Nanobody substitutions against L-rhamnose mutarotase

The target is L-rhamnose mutarotase from Blautia.

Target sequence: MKRFGEVIKVKPEKFEEYKKLHNEIWPSIVQKQKEANMQNFTIFYRDGYLFKYFEYVGDNYEEDMKKLAADEENKRWLTFTDPCQEPVETAGEQEWWAPMENIFHIL

Starting nanobody, numbered sequentially along the chain: EVQLVESGGGLVQPGGSLRLSCAASGRTKSTLSAGWFRQAPGKGRELVASILAEGDTTYYPDSVEGRFTISRDNAKRMVYLQMNSLRAEDTAVYYCAAVVKEDQNQIGLYWGQGTQVTVSS

All structures and effects on binding described here are computed predictions rather than measurements.

The first design makes Glu54→Ser in the nanobody's CDR2, where the glutamate lies near the like charge of target Glu24. The predicted consequence for complex formation is essentially nil. Serine only grazes Glu24, and binder Tyr59 loses its hydrogen bond to target Glu73. Any relief of repulsion seems too small to matter or is offset, so the starting sequence remains the best design so far.

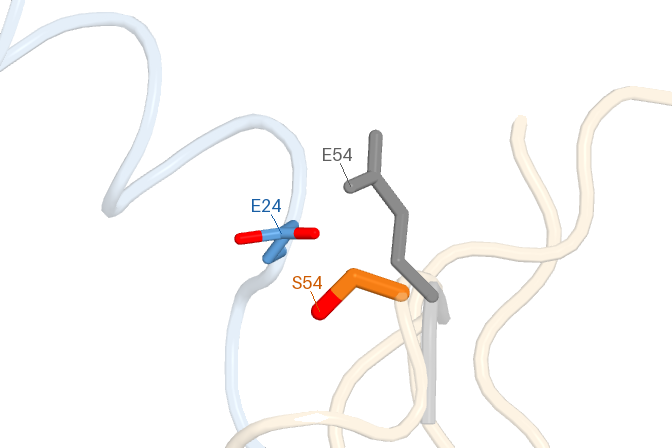
Glu54→Ser beside target Glu24, with the old side chain gray, the new one orange and target residues blue. Throughout, dashed lines are the polar contacts of just the one model drawn; only those that persist from model to model count as bonds in the text.

In CDR3, Lys101→His replaces a lysine that hydrogen-bonds to target Asn23. The complex is predicted to form less readily. Histidine rests against Asn23 and bonds to its backbone, while binder Leu32 loses contact with Asn23 and binder Ser33 with target Pro27. The shorter, stiffer side chain may reach its partner only at its neighbors' expense.

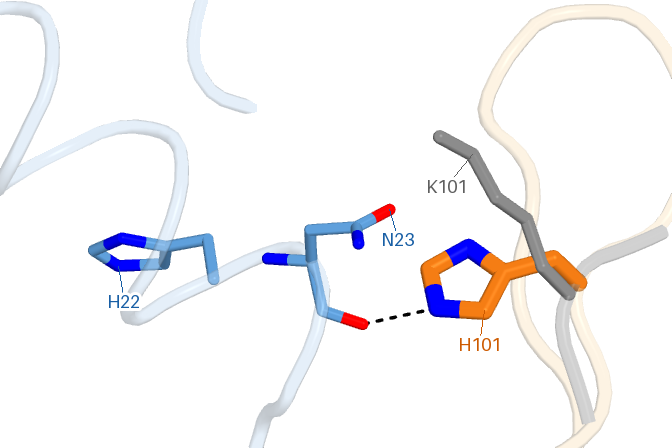
Lys101→His with target His22 and Asn23.

Ser33→Leu alters a CDR1 serine that hydrogen-bonds to the backbone of target Ile25 and lies against Pro27. Predicted binding is greatly diminished, and no reliable bound arrangement emerges. Leucine has no hydroxyl to offer the backbone, and its bulk probably fits poorly so close to the target.

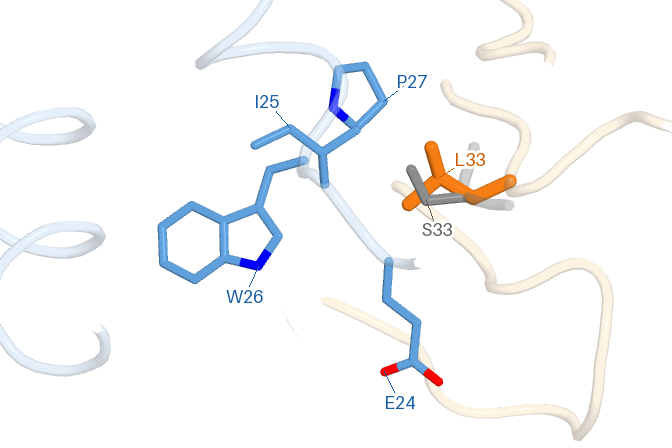
Ser33→Leu with target Glu24, Ile25, Trp26 and Pro27.

The next design combines Leu32→Phe and Ser33→Ile in CDR1 with Leu52→Phe in CDR2. The original residues touch target Asn23, Ile25 and Pro27, and Glu24, respectively. Modelled engagement with the target fades. Phe32 finds no lasting partner, Ile33 touches Glu24, Ile25 and Pro27 without the backbone hydrogen bond, and Phe52 meets Trp26. Binder Leu47 and Leu109 also lose contacts. Crowding is plausible, but no single substitution can be blamed.

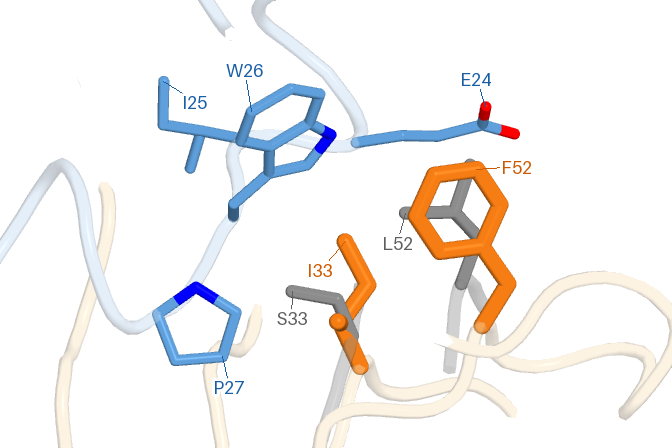
Ser33→Ile and Leu52→Phe with target residues Glu24 through Pro27.

Ser33→Asn puts an amide in place of the hydroxyl that bonds to target Ile25. This moves predicted binding neither up nor down, and serine stays. Asparagine hydrogen-bonds to the backbone of Glu24 and Ile25, and binder Glu54 gains a salt bridge to target Lys20, while Leu32 parts from target Asn23 and Tyr59 loses its bond to target Glu73. A compact polar residue apparently preserves serine's role.

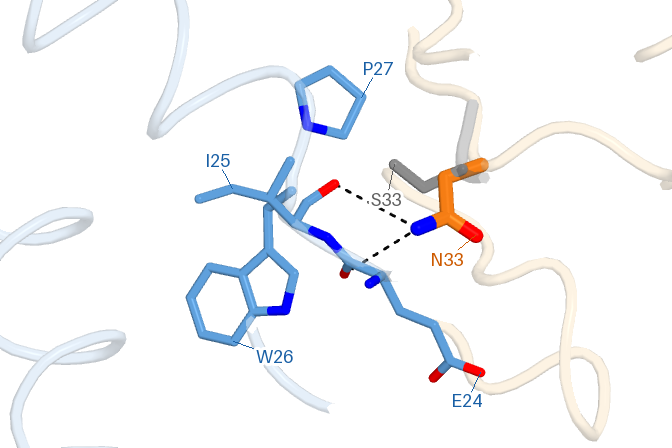
Ser33→Asn with target residues Glu24 through Pro27.

Leu52→Trp enlarges the CDR2 residue that rests on target Glu24. The computed result for complex formation is a loss. The indole reaches target Leu21 and Trp26, but binder Ser33 leaves target Pro27 and Tyr59 gives up its bond to target Glu73. Although the new hydrophobic contacts look attractive, accommodating the ring may disturb the surrounding fit.

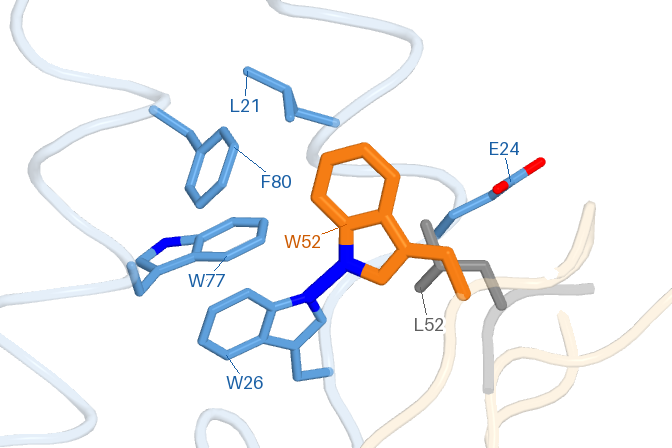
Leu52→Trp with target Leu21, Glu24, Trp26, Trp77 and Phe80.

Lys101→Pro again replaces the CDR3 partner of target Asn23. The complex is expected to form far less readily, and the prediction cannot place the nanobody with confidence. Proline has no hydrogen-bond donor and restricts the backbone, so it may both remove the link to Asn23 and reshape the loop.

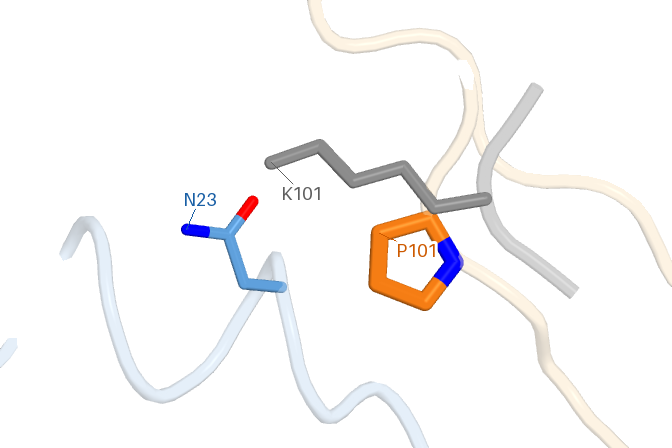
Lys101→Pro with target Asn23.

Ser33→Tyr places an aromatic ring where serine meets target Ile25 and Pro27. Modelled binding is sharply diminished, with no dependable docking arrangement. Tyrosine has a hydroxyl, but at the end of a long, rigid group that probably cannot fit where serine reaches the target backbone.

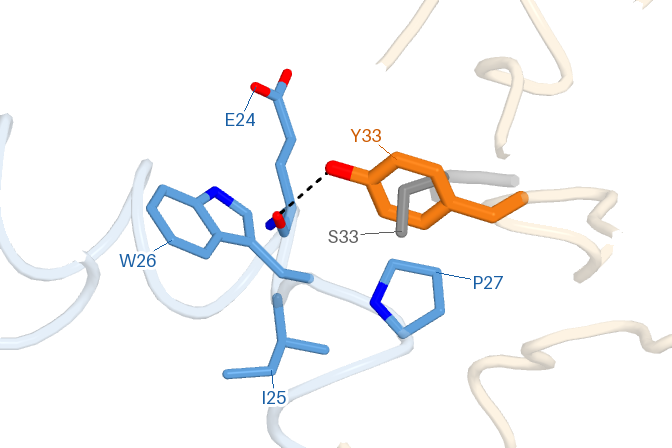
Ser33→Tyr with target residues Glu24 through Pro27.

Tyr59→Thr shortens a CDR2 residue that hydrogen-bonds to target Glu73 and lies against Arg76. The variant's predicted engagement weakens. Threonine touches and hydrogen-bonds to Arg76 but no longer reaches Glu73, and binder Ile107 loses contact with target Ile25. The ring's reach and broad surface may matter more than simply having a hydroxyl here.

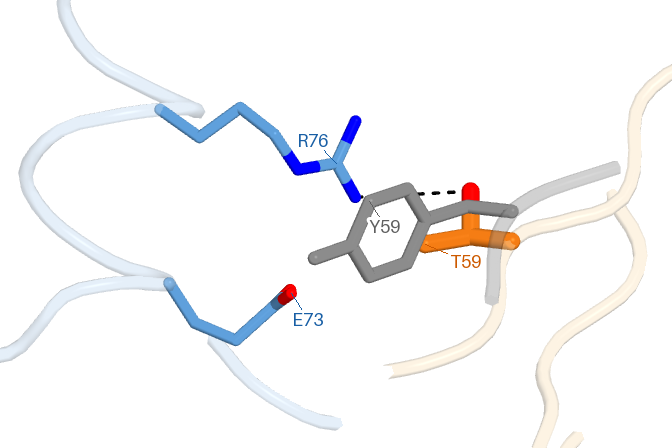
Tyr59→Thr with target Glu73 and Arg76.

Leu52→Phe is now made alone, replacing the leucine against target Glu24. It pushes predicted binding downward. Phenylalanine keeps the Glu24 contact and adds target Trp26, so the contacts do not explain the decline. As with tryptophan, an aromatic ring may suit this space less well than leucine.

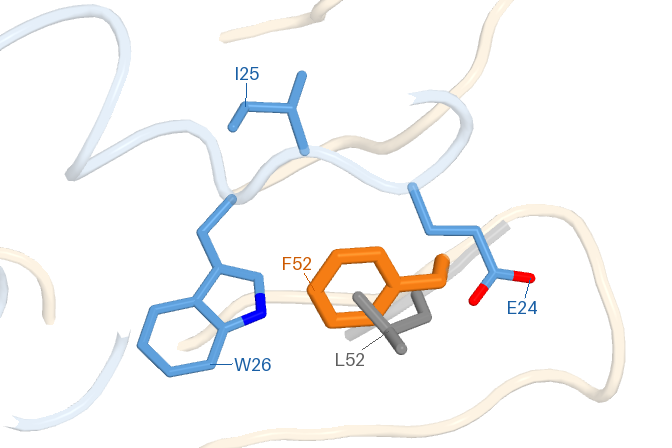
Leu52→Phe with target Glu24, Ile25 and Trp26.

Leu32→Val shortens the CDR1 side chain that touches target Asn23. The predicted effect on complex formation is a large gain, making this the best design so far and the basis for what follows. Valine lies against target Glu24, while binder Leu47 leaves target Ser28 and Tyr59 loses its bond to target Glu73. These changes hardly account for the gain, though a smaller, β-branched residue may let the loop settle more comfortably.

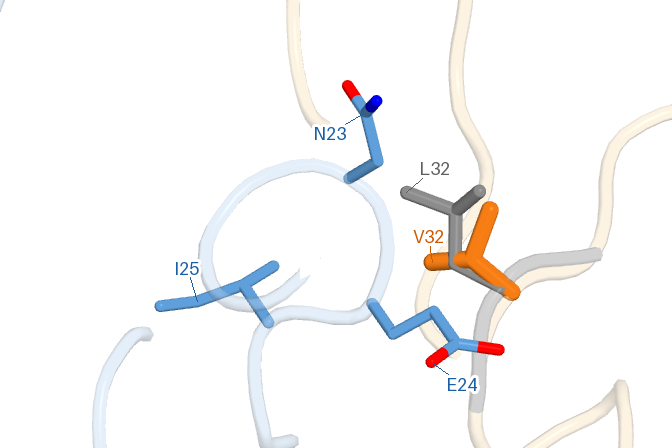
Leu32→Val with target Asn23, Glu24 and Ile25.

With Val32 in place, Leu52→Phe once more replaces the leucine touching target Glu24. The modelled complex forms much less readily. The ring again meets Glu24 and Trp26, and binder Tyr59 gains a bond to target Arg76, but Leu47 separates from target Glu73 and Leu109 from target Pro27. Such distant changes suggest that the ring shifts how the whole nanobody sits.

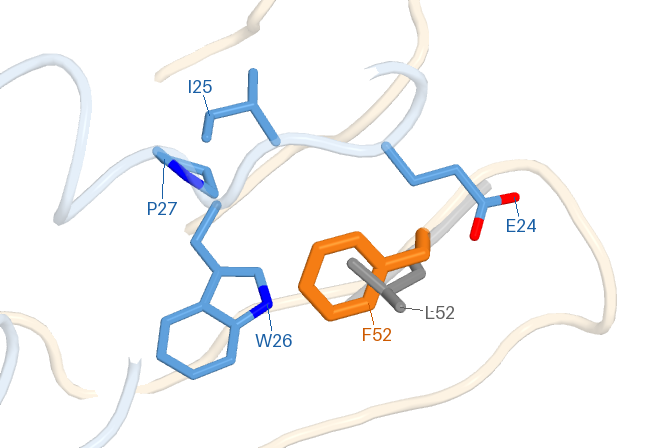
Leu52→Phe in the Val32 design, with target residues Glu24 through Pro27.

Ser33→Arg introduces a long, charged side chain at the contact with target Ile25 and Pro27. Predicted binding is diminished. Arginine bonds to the backbone of Glu24 and Ile25 and touches Trp26 and Pro27. Other contacts reshuffle, with binder Val32 leaving target Glu24 and Tyr59 regaining its bond to target Glu73. Flexibility and hydrogen bonding may explain why arginine fares better than leucine or tyrosine, while its size still appears costly.

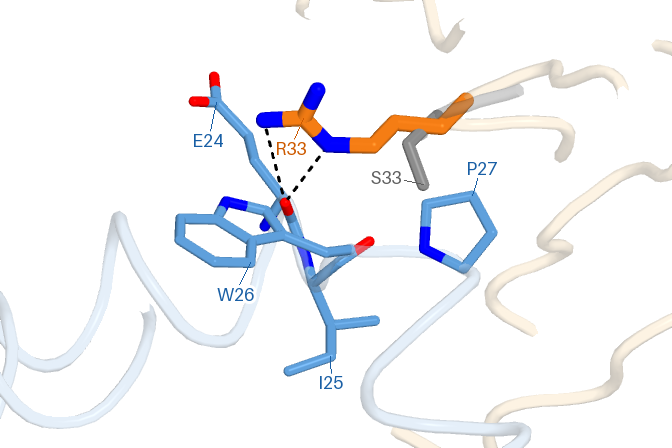
Ser33→Arg with target residues Glu24 through Pro27.

Another design joins Ser33→Phe and Gly35→Asp in CDR1 with Ile107→Leu in CDR3. Beforehand, the serine contacts target Ile25 and Pro27, the glycine just brushes Pro27, and the isoleucine touches Ile25 and Val30. Computed engagement falls steeply, leaving no trustworthy bound structure. Phe33 is a suspect given the tyrosine result, as is a charge near Pro27, but the effects cannot be separated.

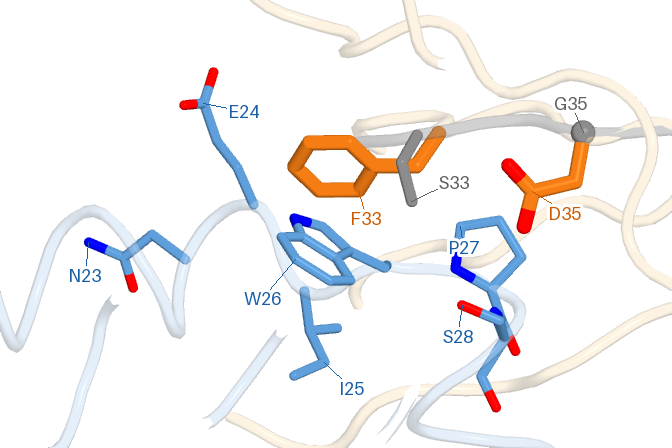
Ser33→Phe and Gly35→Asp laid onto the earlier design's pose, with target residues Asn23 through Ser28.

Ile107→Tyr changes only the CDR3 residue against target Ile25 and Val30. It pushes predicted binding upward and joins Val32 in the best design so far. Tyrosine gives up Val30, keeps Ile25, and both lies against and hydrogen-bonds to Asn23. A broad ring probably covers this patch better than isoleucine does.

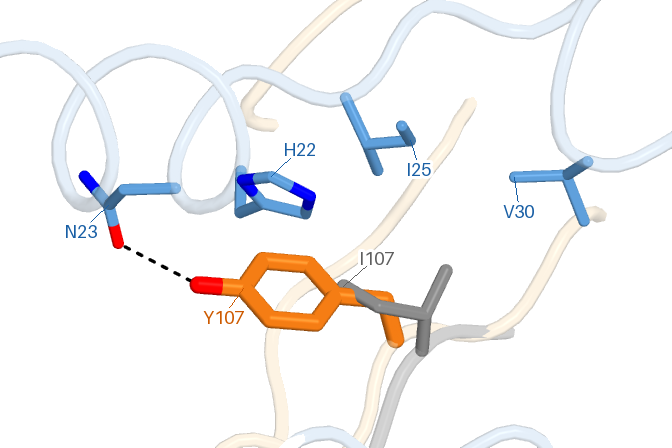
Ile107→Tyr with target His22, Asn23, Ile25 and Val30.

Val32→Trp enlarges the CDR1 residue that now touches both Asn23 and Glu24 of the target. The predicted outcome for complex formation is a large loss. Tryptophan makes no persistent contact, binder Ser33 loses its bond to the target backbone, and Leu52 leaves target Glu24. Together with valine's advantage over leucine, this suggests that bulk here displaces the loop.

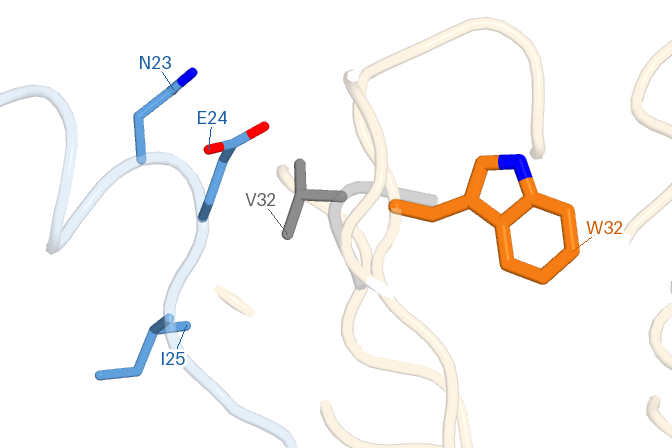
Val32→Trp with target Asn23, Glu24 and Ile25.

Glu54→Ser returns, this time alongside Val32 and Tyr107, removing the negative charge near target Glu24. The complex is predicted to form about as readily as before, and glutamate is retained. Serine now hydrogen-bonds to Glu24, but this edge of the interface seems to contribute little, perhaps because water screens the charges and competes for hydrogen bonds.

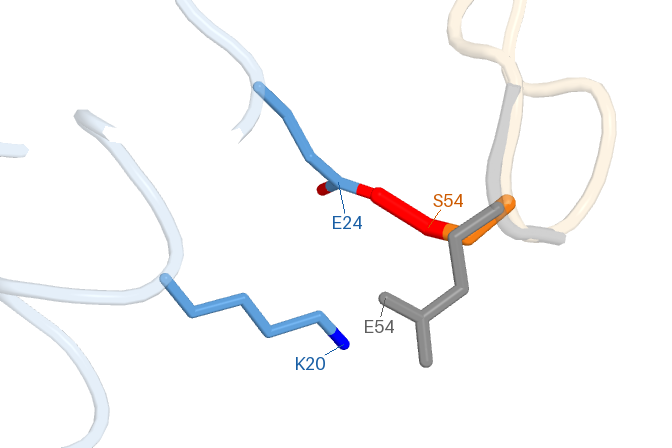
Glu54→Ser with target Lys20 and Glu24.

Tyr107→Asp exchanges the ring against target Asn23 and Ile25 for a short, acidic side chain. Expected binding is greatly diminished. Aspartate only skims target His22 and Ile25, and binder Lys101 loses its bond to Asn23. A carboxylate is poor company for hydrophobic Ile25 and probably leaves the patch uncovered.

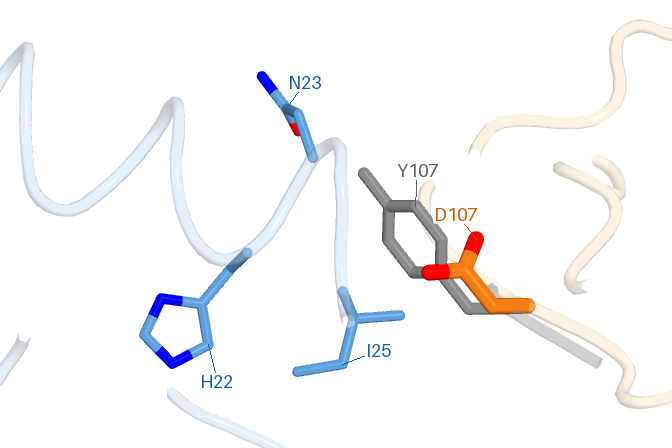
Tyr107→Asp with target His22, Asn23 and Ile25.

Thr57→Ser in CDR2 is combined with Tyr107→Phe and Gly108→Asp in CDR3. Of the old residues, only the tyrosine consistently touches the target, at Asn23 and Ile25. Predicted engagement intensifies, and all three substitutions are kept. Phe107 preserves the packing without the hydrogen bond, binder Lys101 now also rests on Asn23, and Ser57 and Asp108 make no regular target contact. The tyrosine hydroxyl thus seems dispensable, although the gain cannot be assigned to any one substitution.

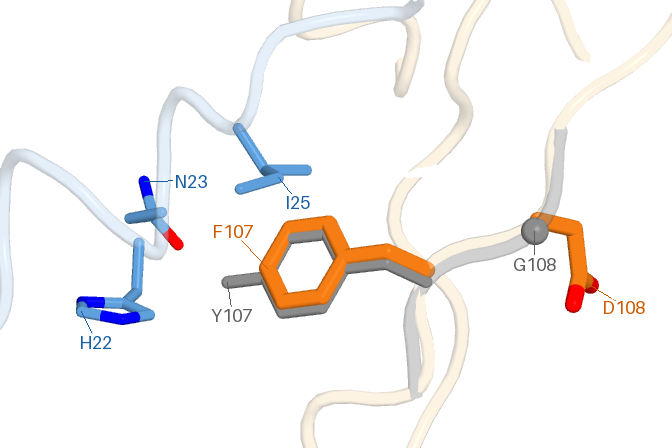
Tyr107→Phe and Gly108→Asp with target His22, Asn23 and Ile25.

This is the best design overall. It carries Leu32→Val, Thr57→Ser, Ile107→Phe and Gly108→Asp, has a confidently modelled interface, and is predicted to bind far better than the starting nanobody.

Final sequence: EVQLVESGGGLVQPGGSLRLSCAASGRTKSTVSAGWFRQAPGKGRELVASILAEGDSTYYPDSVEGRFTISRDNAKRMVYLQMNSLRAEDTAVYYCAAVVKEDQNQFDLYWGQGTQVTVSS

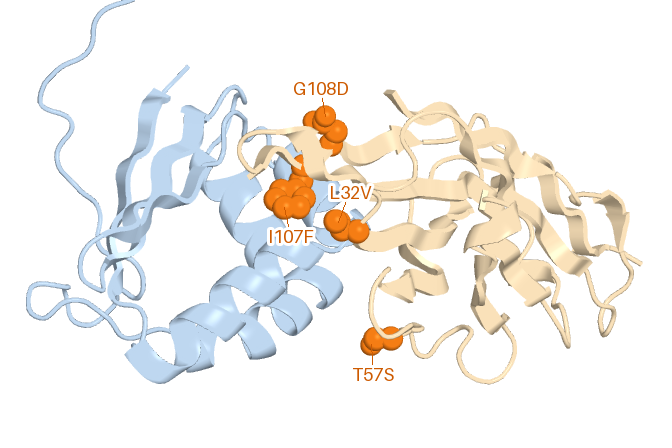
The final complex, with the target pale blue, the binder pale orange and side chains that differ from the start shown as orange spheres.

The predictions favor a binder that fits closely along the target's stretch from Asn23 to Gln31. In CDR1, that means a small aliphatic residue at 32, with valine against target Glu24, and a compact hydrogen-bonding residue at 33, serine or asparagine, facing the backbone of target Ile25. In CDR3, they favor an aromatic ring at 107 over target Asn23 and Ile25, with lysine at 101 bonded to Asn23. In CDR2, leucine is preferred at 52 and tyrosine at 59, the latter spanning target Glu73 and Arg76, while 54 accepts glutamate or serine. Binder Phe37, Val99, Leu109 and Trp111 cover target Pro27, Ser28, Val30 and Gln31, with Arg45 bonding to Gln31 and Leu47 touching Glu73, although these positions remain untested.

The predictions disfavor bulk at 32 and 33, aromatic rings at 52, threonine at 59, histidine or proline at 101, and aspartate at 107. On this surface, added contacts or hydrogen bonds alone are a poor guide to predicted binding, and a side chain that fits without displacing its neighbors appears to be worth more.